# A nanobody against a GntR-type helix-turn-helix protein

The starting design is a 117-residue nanobody (VHH) that sits against the strands and adjoining loops of an HTH gntR-type domain-containing protein from Actinomycetes. All structures and binding effects described here are computed, and none has been measured.

Target sequence: MRNVVLVEVDRFDPTPIYQQVAAIIREQIKSGGLQPRDRIPSESEMVRDHGVARDTARQAVAMLRDEGWVITLPQRGSFVADKENWPAED

Starting design: EVQLVESGGGLVQPGGSLTLSCAASGFTVSKHVMAWYRQAPGKKRELVAFIFGSGATDYMDSVKGRFTISRDNAKNSVYLQMNSLRAEDTAVYYCAAIFIGEAPPSWGQGTLVTVSS

Predicted starting complex, target first:
């Protein structure tokens, strides 16, 4: 089994929920809780296990993909990108 | 401009073998995730195999042990070795490149594999 990511959103935080979900996963990648080529939680897992709407989960994954943290293989899922492709940060 | 050109398809008897090739231009195959998909008539396009820039590979369950994805960086090409072919492997096979920051893969035009007596 891939690493389990605990997603806890704050519904009183004005930050959109999908951005909060993306931030949680991004931090797991940066901290090593999710390693390169690990599968991130699916949209269905996020809905079932963490109570986020499916469109919210989809938007969060899209954000991570657009930033370069994950890649998506149609019909298979989304995976942490190779470390050489991660966005630069100081 | 990104181009993916598949070749190597054809008619083969059950139990036979084929090697598919995907020649890439406009990008470096070893820096991206490359994949083979296939689509039988009336069915959804499905993932067959993929290879990460690191060289790590994975396969759909029904082809494990029969198909091997590989890469030749000097030729900027990706291959699918298909052994022990079955009628259910009949499909158009597509090479795909998954680029960082892009949602849909870039697709080739496909090469037809027909497994029949």
């Amino acid at each position: 089994m891939r690493n389990v990511v605990l997603v806890e959103v704050d519904r009183f935080d004005p930050t959109p929920i999908y951005q909060q979900v993306a931030a949680i996963i991004r931090e797991q990648i940066k901290s090593g809780g999710l390693q390169p080529r690990d599968r991130i939680p699916s949209e269905s897992e996020m809905v079932r296990d963490h109570g986020v709407a499916r469109d919210t989960a989809r938007q969060a994954v899209a954000m991570l993909r657009d930033e370069g943290w994950v890649i998506t293989l149609p019909q298979r899922g989304s995976f942490v990108a190779d470390k050489e492709n991660w966005p630069a940060e100081d | 401009e990104v181009q993916l050109v598949e070749s190597g398809g054809g008619l083969v008897q059950p139990g036979g073998s084929l090697t598919l090739s995907c020649a890439a231009s406009g990008f470096t195959v070893s820096k991206h995730v490359m994949a083979w998909y296939r689509q039988a008539p009336g069915k959804k396009r499905e993932l067959v195999a993929f290879i990460f820039g690191s060289g790590a590979t994975d396969y759909m369950d029904s082809v494990k042990g029969r198909f091997t994805i590989s890469r030749d960086n000097a030729k900027n090409s990706v291959y699918l070795q298909m052994n022990s072919l079955r009628a259910e492997d009949t499909a158009v096979y597509y090479c795909a490149a998954i680029f960082i920051g892009e949602a849909p893969p870039s697709w080739g035009q496909g090469t037809l594999v027909t497994v029949s007596s």

Residues are numbered sequentially along each chain, without an antibody numbering scheme. In the binder's CDR2, Phe50 lies against target Leu73, Arg76 and Phe79, Phe52 meets target Arg37 and Phe79, and Asp58 forms a salt bridge with target Arg76. Val33 of CDR1 rests on target Ile71.

From the binder's framework, Leu47 touches target Arg76, while Tyr37 leans on target Pro74 and hydrogen bonds to its backbone. In CDR3, Ile98 covers target Ile71 and Leu73, Ile100 touches target Asn85, Gly101 makes a backbone-to-backbone hydrogen bond with target Arg65, and Pro105 meets target Pro74.

## The hydrophobic face of the target's strands

Replacing the binder's isoleucine 98 with phenylalanine, in CDR3, is predicted to destabilize the complex. Ile98 fits against target Ile71 and Leu73, whereas the variant cannot be placed reliably on the target. A rigid ring may be too bulky for the space beside these aliphatic side chains. The starting sequence remains the working design, the best so far and the base for the next variant.

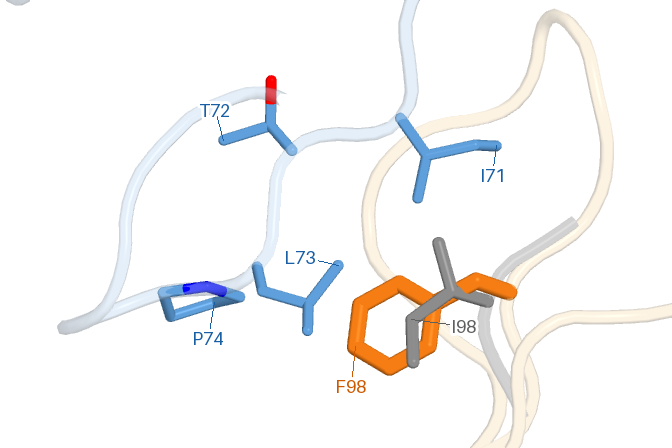
Isoleucine 98 to phenylalanine, with the old side chain in gray, the new one in orange, and target Ile71, Thr72, Leu73 and Pro74 in blue. Each close-up shows one of several predicted models, with close polar atoms joined by dashes; the text goes by what most predictions agree on, which may be fewer bonds.

In CDR2, changing phenylalanine 52 to tryptophan makes computed binding go up. Trp52 keeps the contacts with target Arg37 and Phe79 and extends to target Ile71, Val80, Ala81 and Asp82. The larger indole probably covers surface that the phenyl ring leaves open, while still offering a flat face to the arginine. Trp52 joins the working design.

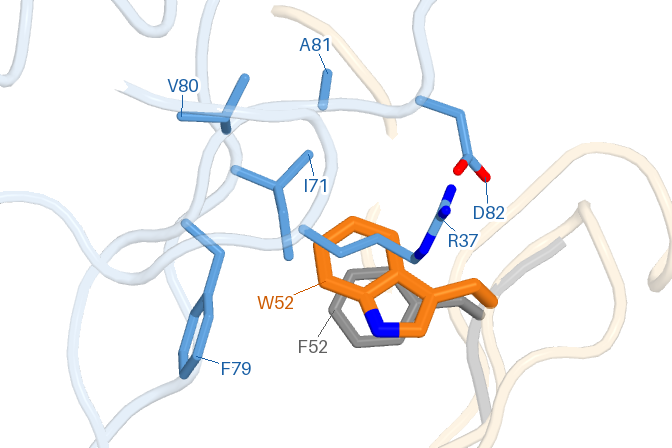
Phenylalanine 52 to tryptophan, among target Arg37, Ile71, Phe79, Val80, Ala81 and Asp82.

A variant combining phenylalanine 50 to proline with tryptophan 52 to phenylalanine comes out far behind in the prediction. In the working design, Phe50 rests on target Leu73 and Trp52 fills its broad site, but the variant has no dependable pose. Proline removes an aromatic ring and may distort the CDR2 backbone, though its effect cannot be separated from the loss of the indole. Neither replacement is kept.

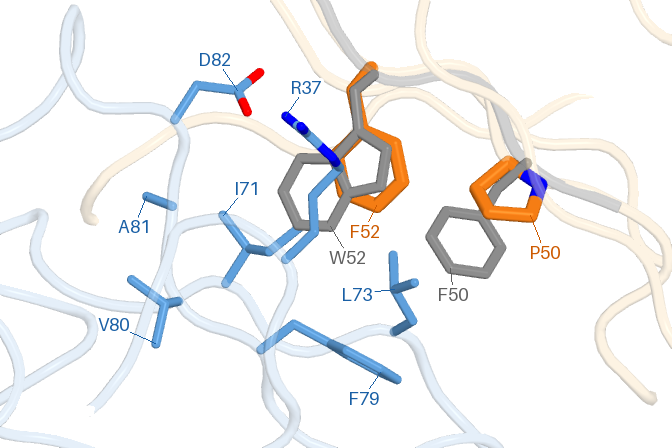
Phenylalanine 50 to proline and tryptophan 52 to phenylalanine, near target Arg37, Ile71, Leu73 and Phe79.

## The charged rim

With glycine 101 changed to tryptophan in CDR3, the modelled interaction gets weaker. Gly101 only grazes target Arg65 and Asp66 in the working design. Trp101 lies against target Asp66, and binder Ile100 picks up target Gly68. These added contacts may be worth little, since covering a carboxylate with a large ring is costly and the loop may need glycine's flexibility. Gly101 stays.

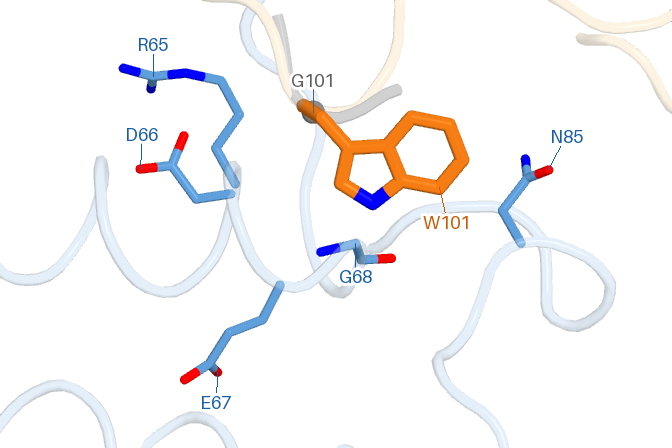
Glycine 101 to tryptophan, beside target Arg65, Asp66, Glu67, Gly68 and Asn85.

The replacement of aspartate 58 by lysine, a charge reversal in CDR2, underperforms in silico. The salt bridge to target Arg76 disappears, and Lys58 finds no lasting partner. Binder Ser54 also loses a backbone hydrogen bond to target Asp82. The likely cost is that a positive charge now sits where an acid used to complement the arginine, and Asp58 is retained.

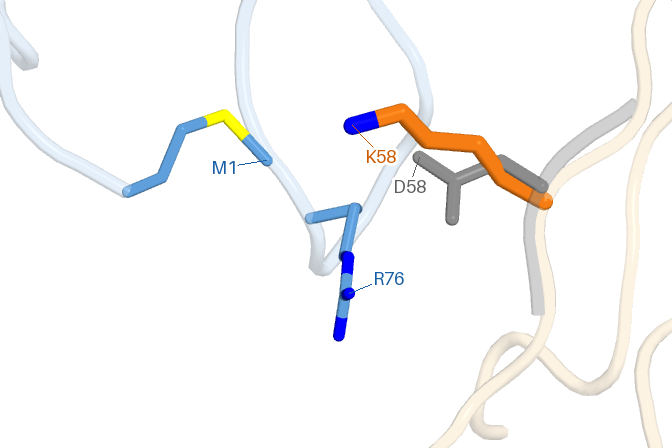
Aspartate 58 to lysine, with target Met1 and Arg76.

Changing serine 54 to aspartate, also in CDR2, is predicted to stabilize the complex. The backbone hydrogen bond to target Asp82 gives way to a salt bridge with target Arg37. The arginine that lies against binder Trp52 thus gains a countercharge, which plausibly outweighs the lost bond. Asp54 is carried forward.

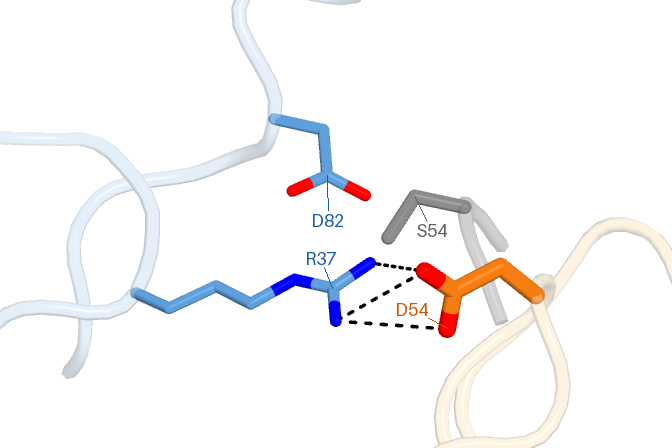
Serine 54 to aspartate, with target Arg37 and Asp82.

## CDR3 and the target's helices

Computed binding goes down when the binder's isoleucine 100 is changed to asparagine. Ile100 touches target Gly68 and Asn85, while Asn100 keeps only the contact with Asn85 and makes no hydrogen bond to it. In this setting the amide seems to give up nonpolar contact for nothing in return, so the working design is unchanged.

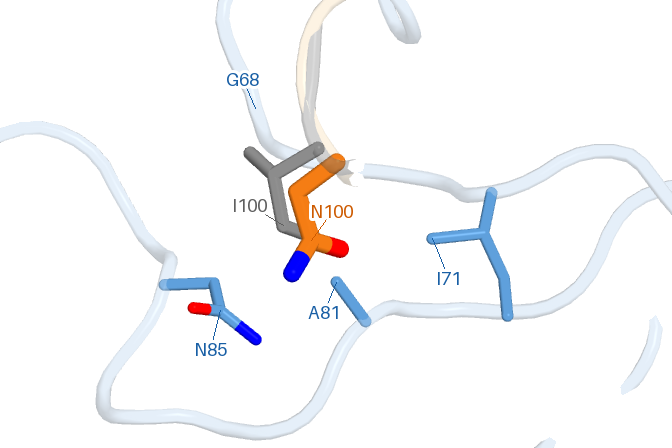
Isoleucine 100 to asparagine, near target Gly68, Ile71, Ala81 and Asn85.

Switching glutamate 102 to lysine in the same loop leaves the modelled interaction about as strong as before. Either side chain merely brushes target Arg65, which may be why reversing the charge matters so little here. The working design keeps Glu102.

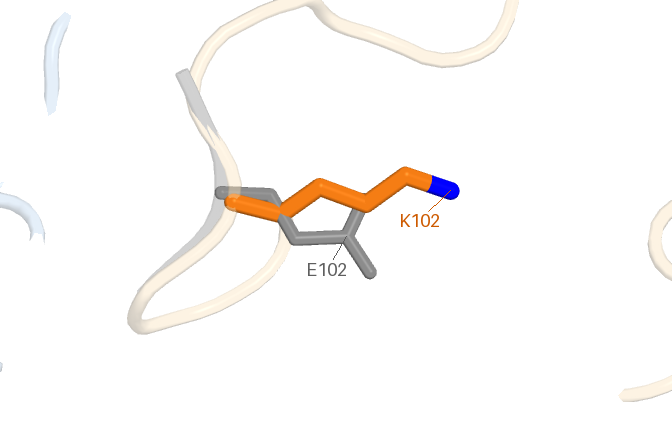
Glutamate 102 to lysine, with no target residue near enough to be drawn.

The variant that takes phenylalanine 99 to proline comes out behind in the prediction. Binder Phe99 has no persistent contact with the target, and Pro99 only skims target Ile71. Further along CDR3, Gly101 regains its backbone hydrogen bond with target Arg65, but Glu102 now presses against target Asp66, bringing negative charges together. Proline may reshape the loop unfavorably, and it is not adopted.

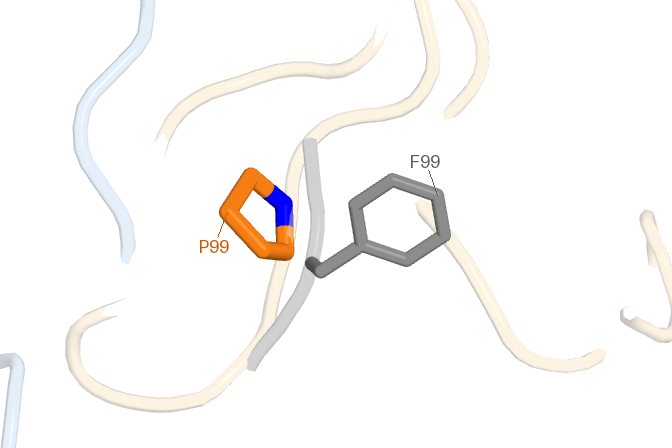
Phenylalanine 99 to proline, with no target residue in drawing range.

Made together, isoleucine 100 to asparagine and glutamate 102 to lysine outperform the working design in silico. Asn100 gives up target Gly68 but now hydrogen bonds to target Asn85 as well as touching it, and Lys102 settles against target Asp66. Elsewhere, framework Trp107 gains contact with target Pro74, and binder Ile98 loses target Ile71.

On the same background, the asparagine alone is unfavorable and the lysine alone is neutral, so the predicted gain belongs to the pair. One reading is that a lysine near the target's aspartate lets the loop sit where the amide can make its hydrogen bond. Both replacements enter the working design.

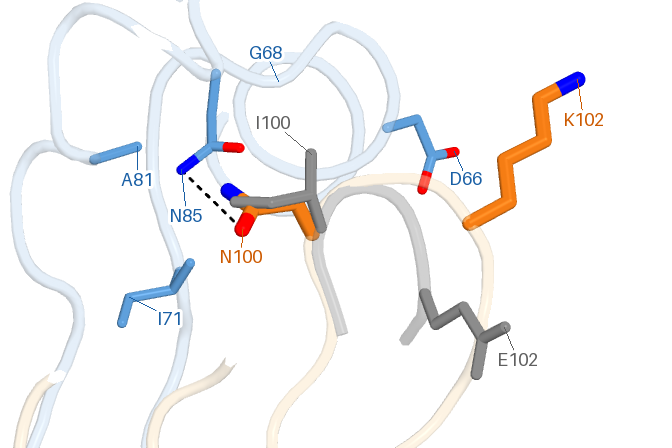
Isoleucine 100 to asparagine and glutamate 102 to lysine, with target Asp66, Gly68, Ile71, Ala81 and Asn85.

Pairing glycine 101 to isoleucine with lysine 102 to methionine makes the modelled interaction much weaker. Ile101 loses even glycine's light touch on target Arg65 and Asp66. Met102 still lies against Asp66 but has no charge to offer it, and binder Trp107 leaves target Pro74. A stiffer loop, the missing charge or both could be responsible. Gly101 and Lys102 remain.

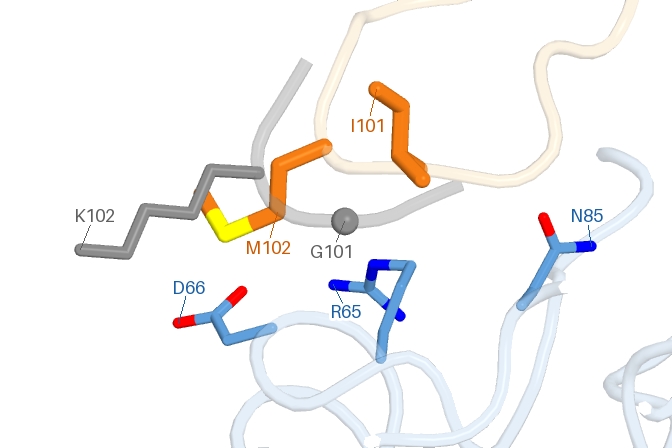
Glycine 101 to isoleucine and lysine 102 to methionine, near target Arg65, Asp66 and Asn85.

## Around target Ile71 and Asn85

In CDR1, changing valine 33 to isoleucine is predicted to destabilize the complex severely. Both side chains touch target Ile71 and Leu73, but their neighbors shift: binder Ile98 regains target Ile71 while binder Trp52 loses it. The extra carbon may crowd a tightly fitted site, although these modest contact changes do not explain so large a drop. Val33 is kept.

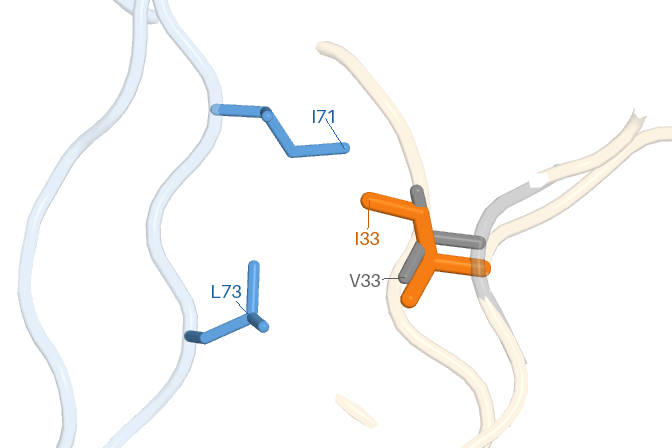
Valine 33 to isoleucine, with target Ile71 and Leu73.

Changing asparagine 100 to leucine in CDR3 leaves computed binding essentially level. Leu100 still touches target Asn85 but cannot hydrogen bond to it through its side chain. That bond therefore seems dispensable, perhaps because nonpolar contact makes up for it, and it is unlikely to be the whole reason for the earlier paired gain. Asn100 stays in the working design.

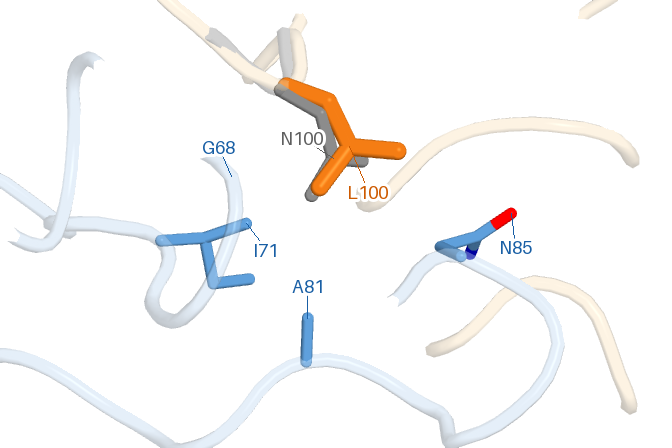
Asparagine 100 to leucine, near target Gly68, Ile71, Ala81 and Asn85.

## CDR2 between target Arg37 and Arg76

Reverting tryptophan 52 to phenylalanine, this time alone, sends computed binding sharply down. Binder Trp52 lies against target Arg37 and Ile71 in the working design, and with the smaller ring no trustworthy placement emerges. The starting design does dock with Phe52, so the interface appears to have grown more dependent on the indole as other positions changed. The reversion is dropped.

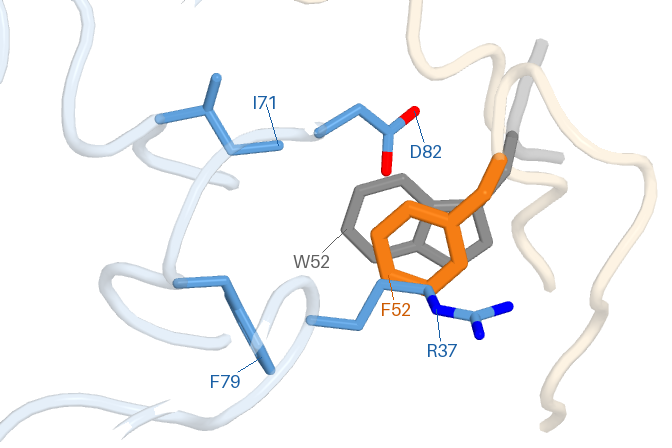
Tryptophan 52 to phenylalanine, with target Arg37, Ile71, Phe79 and Asp82.

The variant with tryptophan 52 changed to leucine underperforms by a wide margin in silico. Its position on the target is too uncertain to show what becomes of the contacts with target Arg37 and Ile71. Leucine is hydrophobic but lacks the indole's reach and flat face, which suggests that hydrophobicity alone is not enough. Trp52 remains.

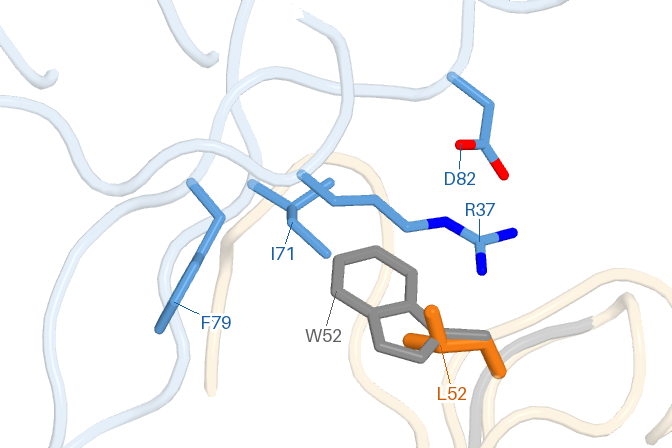
Tryptophan 52 to leucine, laid onto the earlier design's pose, with target Arg37, Ile71, Phe79 and Asp82.

Phenylalanine 50 to tryptophan, combined with aspartate 54 to lysine, comes out about even in the prediction. Trp50 rests on target Leu73 as Phe50 does. Lys54 has no salt bridge to target Arg37 and instead lies against the acidic target residues Asp82 and Glu84. Binder Met60 also gains target Arg76, and binder Ile98 gains target Ile71. Gains and losses may cancel, but the separate effects of the replacements are unknown, and neither is carried forward.

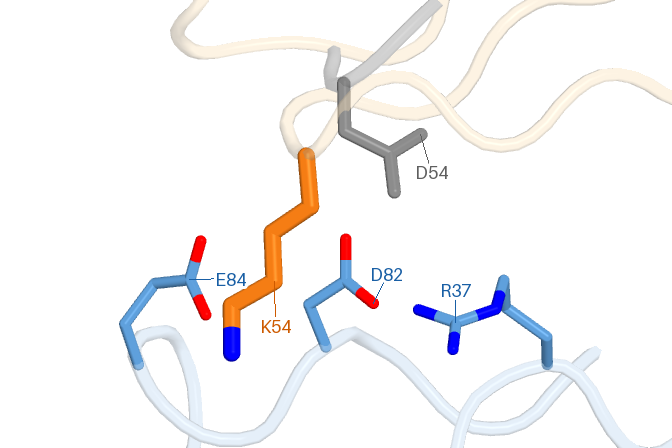
Aspartate 54 to lysine, with target Arg37, Asp82 and Glu84.

When phenylalanine 50 is changed to glutamate, the modelled interaction gets weaker. Glu50 still touches target Leu73 and adds a salt bridge with target Arg76. Binder Leu47 gains target Leu73 and binder Ala56 gains target Arg37, but binder Asp54 ends up near the like charge of target Asp82. That repulsion, together with the cost of putting a carboxylate beside a leucine, probably outweighs the new bridge. Phe50 is retained.

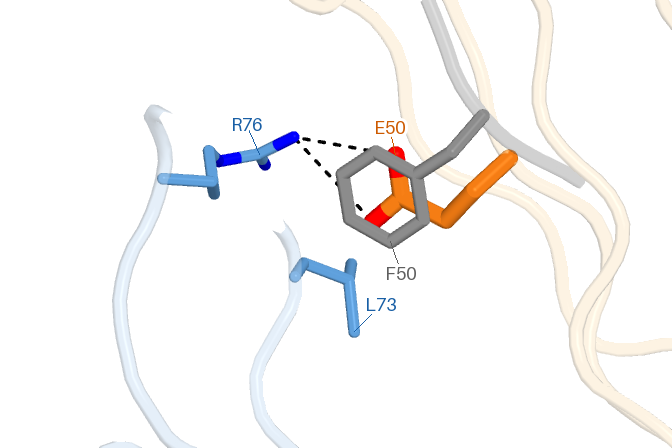
Phenylalanine 50 to glutamate, with target Leu73 and Arg76.

Changing tryptophan 52 to glutamate is predicted to destabilize the complex greatly. The indole's contacts with target Arg37 and Ile71 are removed, and the variant settles into no reliable pose. An acid could in principle pair with the arginine, but binder Asp54 already does so, and glutamate presumably cannot replace the broad ring surface. The working design keeps Trp52.

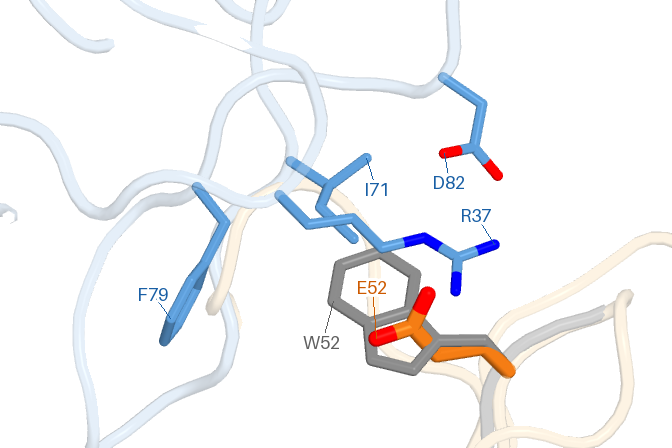
Tryptophan 52 to glutamate, laid onto the earlier design's pose, with target Arg37, Ile71, Phe79 and Asp82.

## The whole interface

The best design overall carries phenylalanine 52 to tryptophan, serine 54 to aspartate, isoleucine 100 to asparagine and glutamate 102 to lysine. It comes out far ahead of the starting design in the prediction, with moderate confidence in its modelled interface.

Final design: EVQLVESGGGLVQPGGSLTLSCAASGFTVSKHVMAWYRQAPGKKRELVAFIWGDGATDYMDSVKGRFTISRDNAKNSVYLQMNSLRAEDTAVYYCAAIFNGKAPPSWGQGTLVTVSS

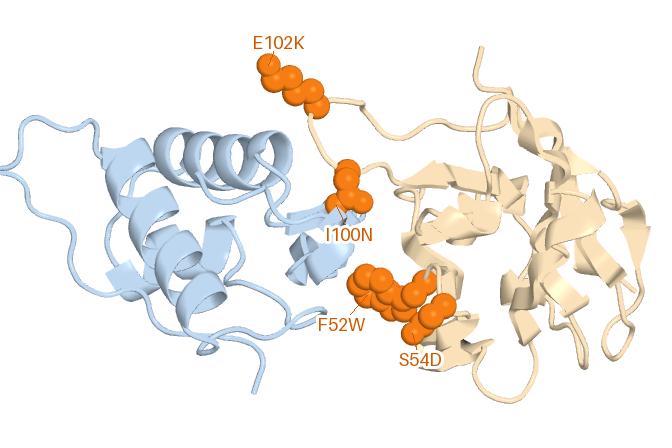
The whole final complex, with the target in pale blue, the binder in pale orange and the side chains that differ from the start as orange spheres.

The predictions favor a closely fitted hydrophobic center over target Ile71 and Leu73, supplied by binder Val33, Phe50, Trp52 and Ile98. Position 52 prefers tryptophan to every alternative tried, and position 50 does best with an aromatic ring. Beside this center, binder Tyr37, Pro105 and Trp107 gather around target Pro74, although their contribution is untested.

At the rim, the predictions favor complementary charges: binder Asp58 for target Arg76 and binder Asp54 for target Arg37, with Lys54 tolerated alongside Trp50. In CDR3 they favor keeping Gly101 and placing Lys102 near target Asp66, together with either asparagine or leucine at position 100. Replacements in this loop are best judged in combination.

For predicted binding, the changes to avoid in the binder are extra bulk at 33, 98 or 101, a smaller side chain at 52, an acid at 50, a positive charge at 58, and proline at 99 or, less certainly, at 50.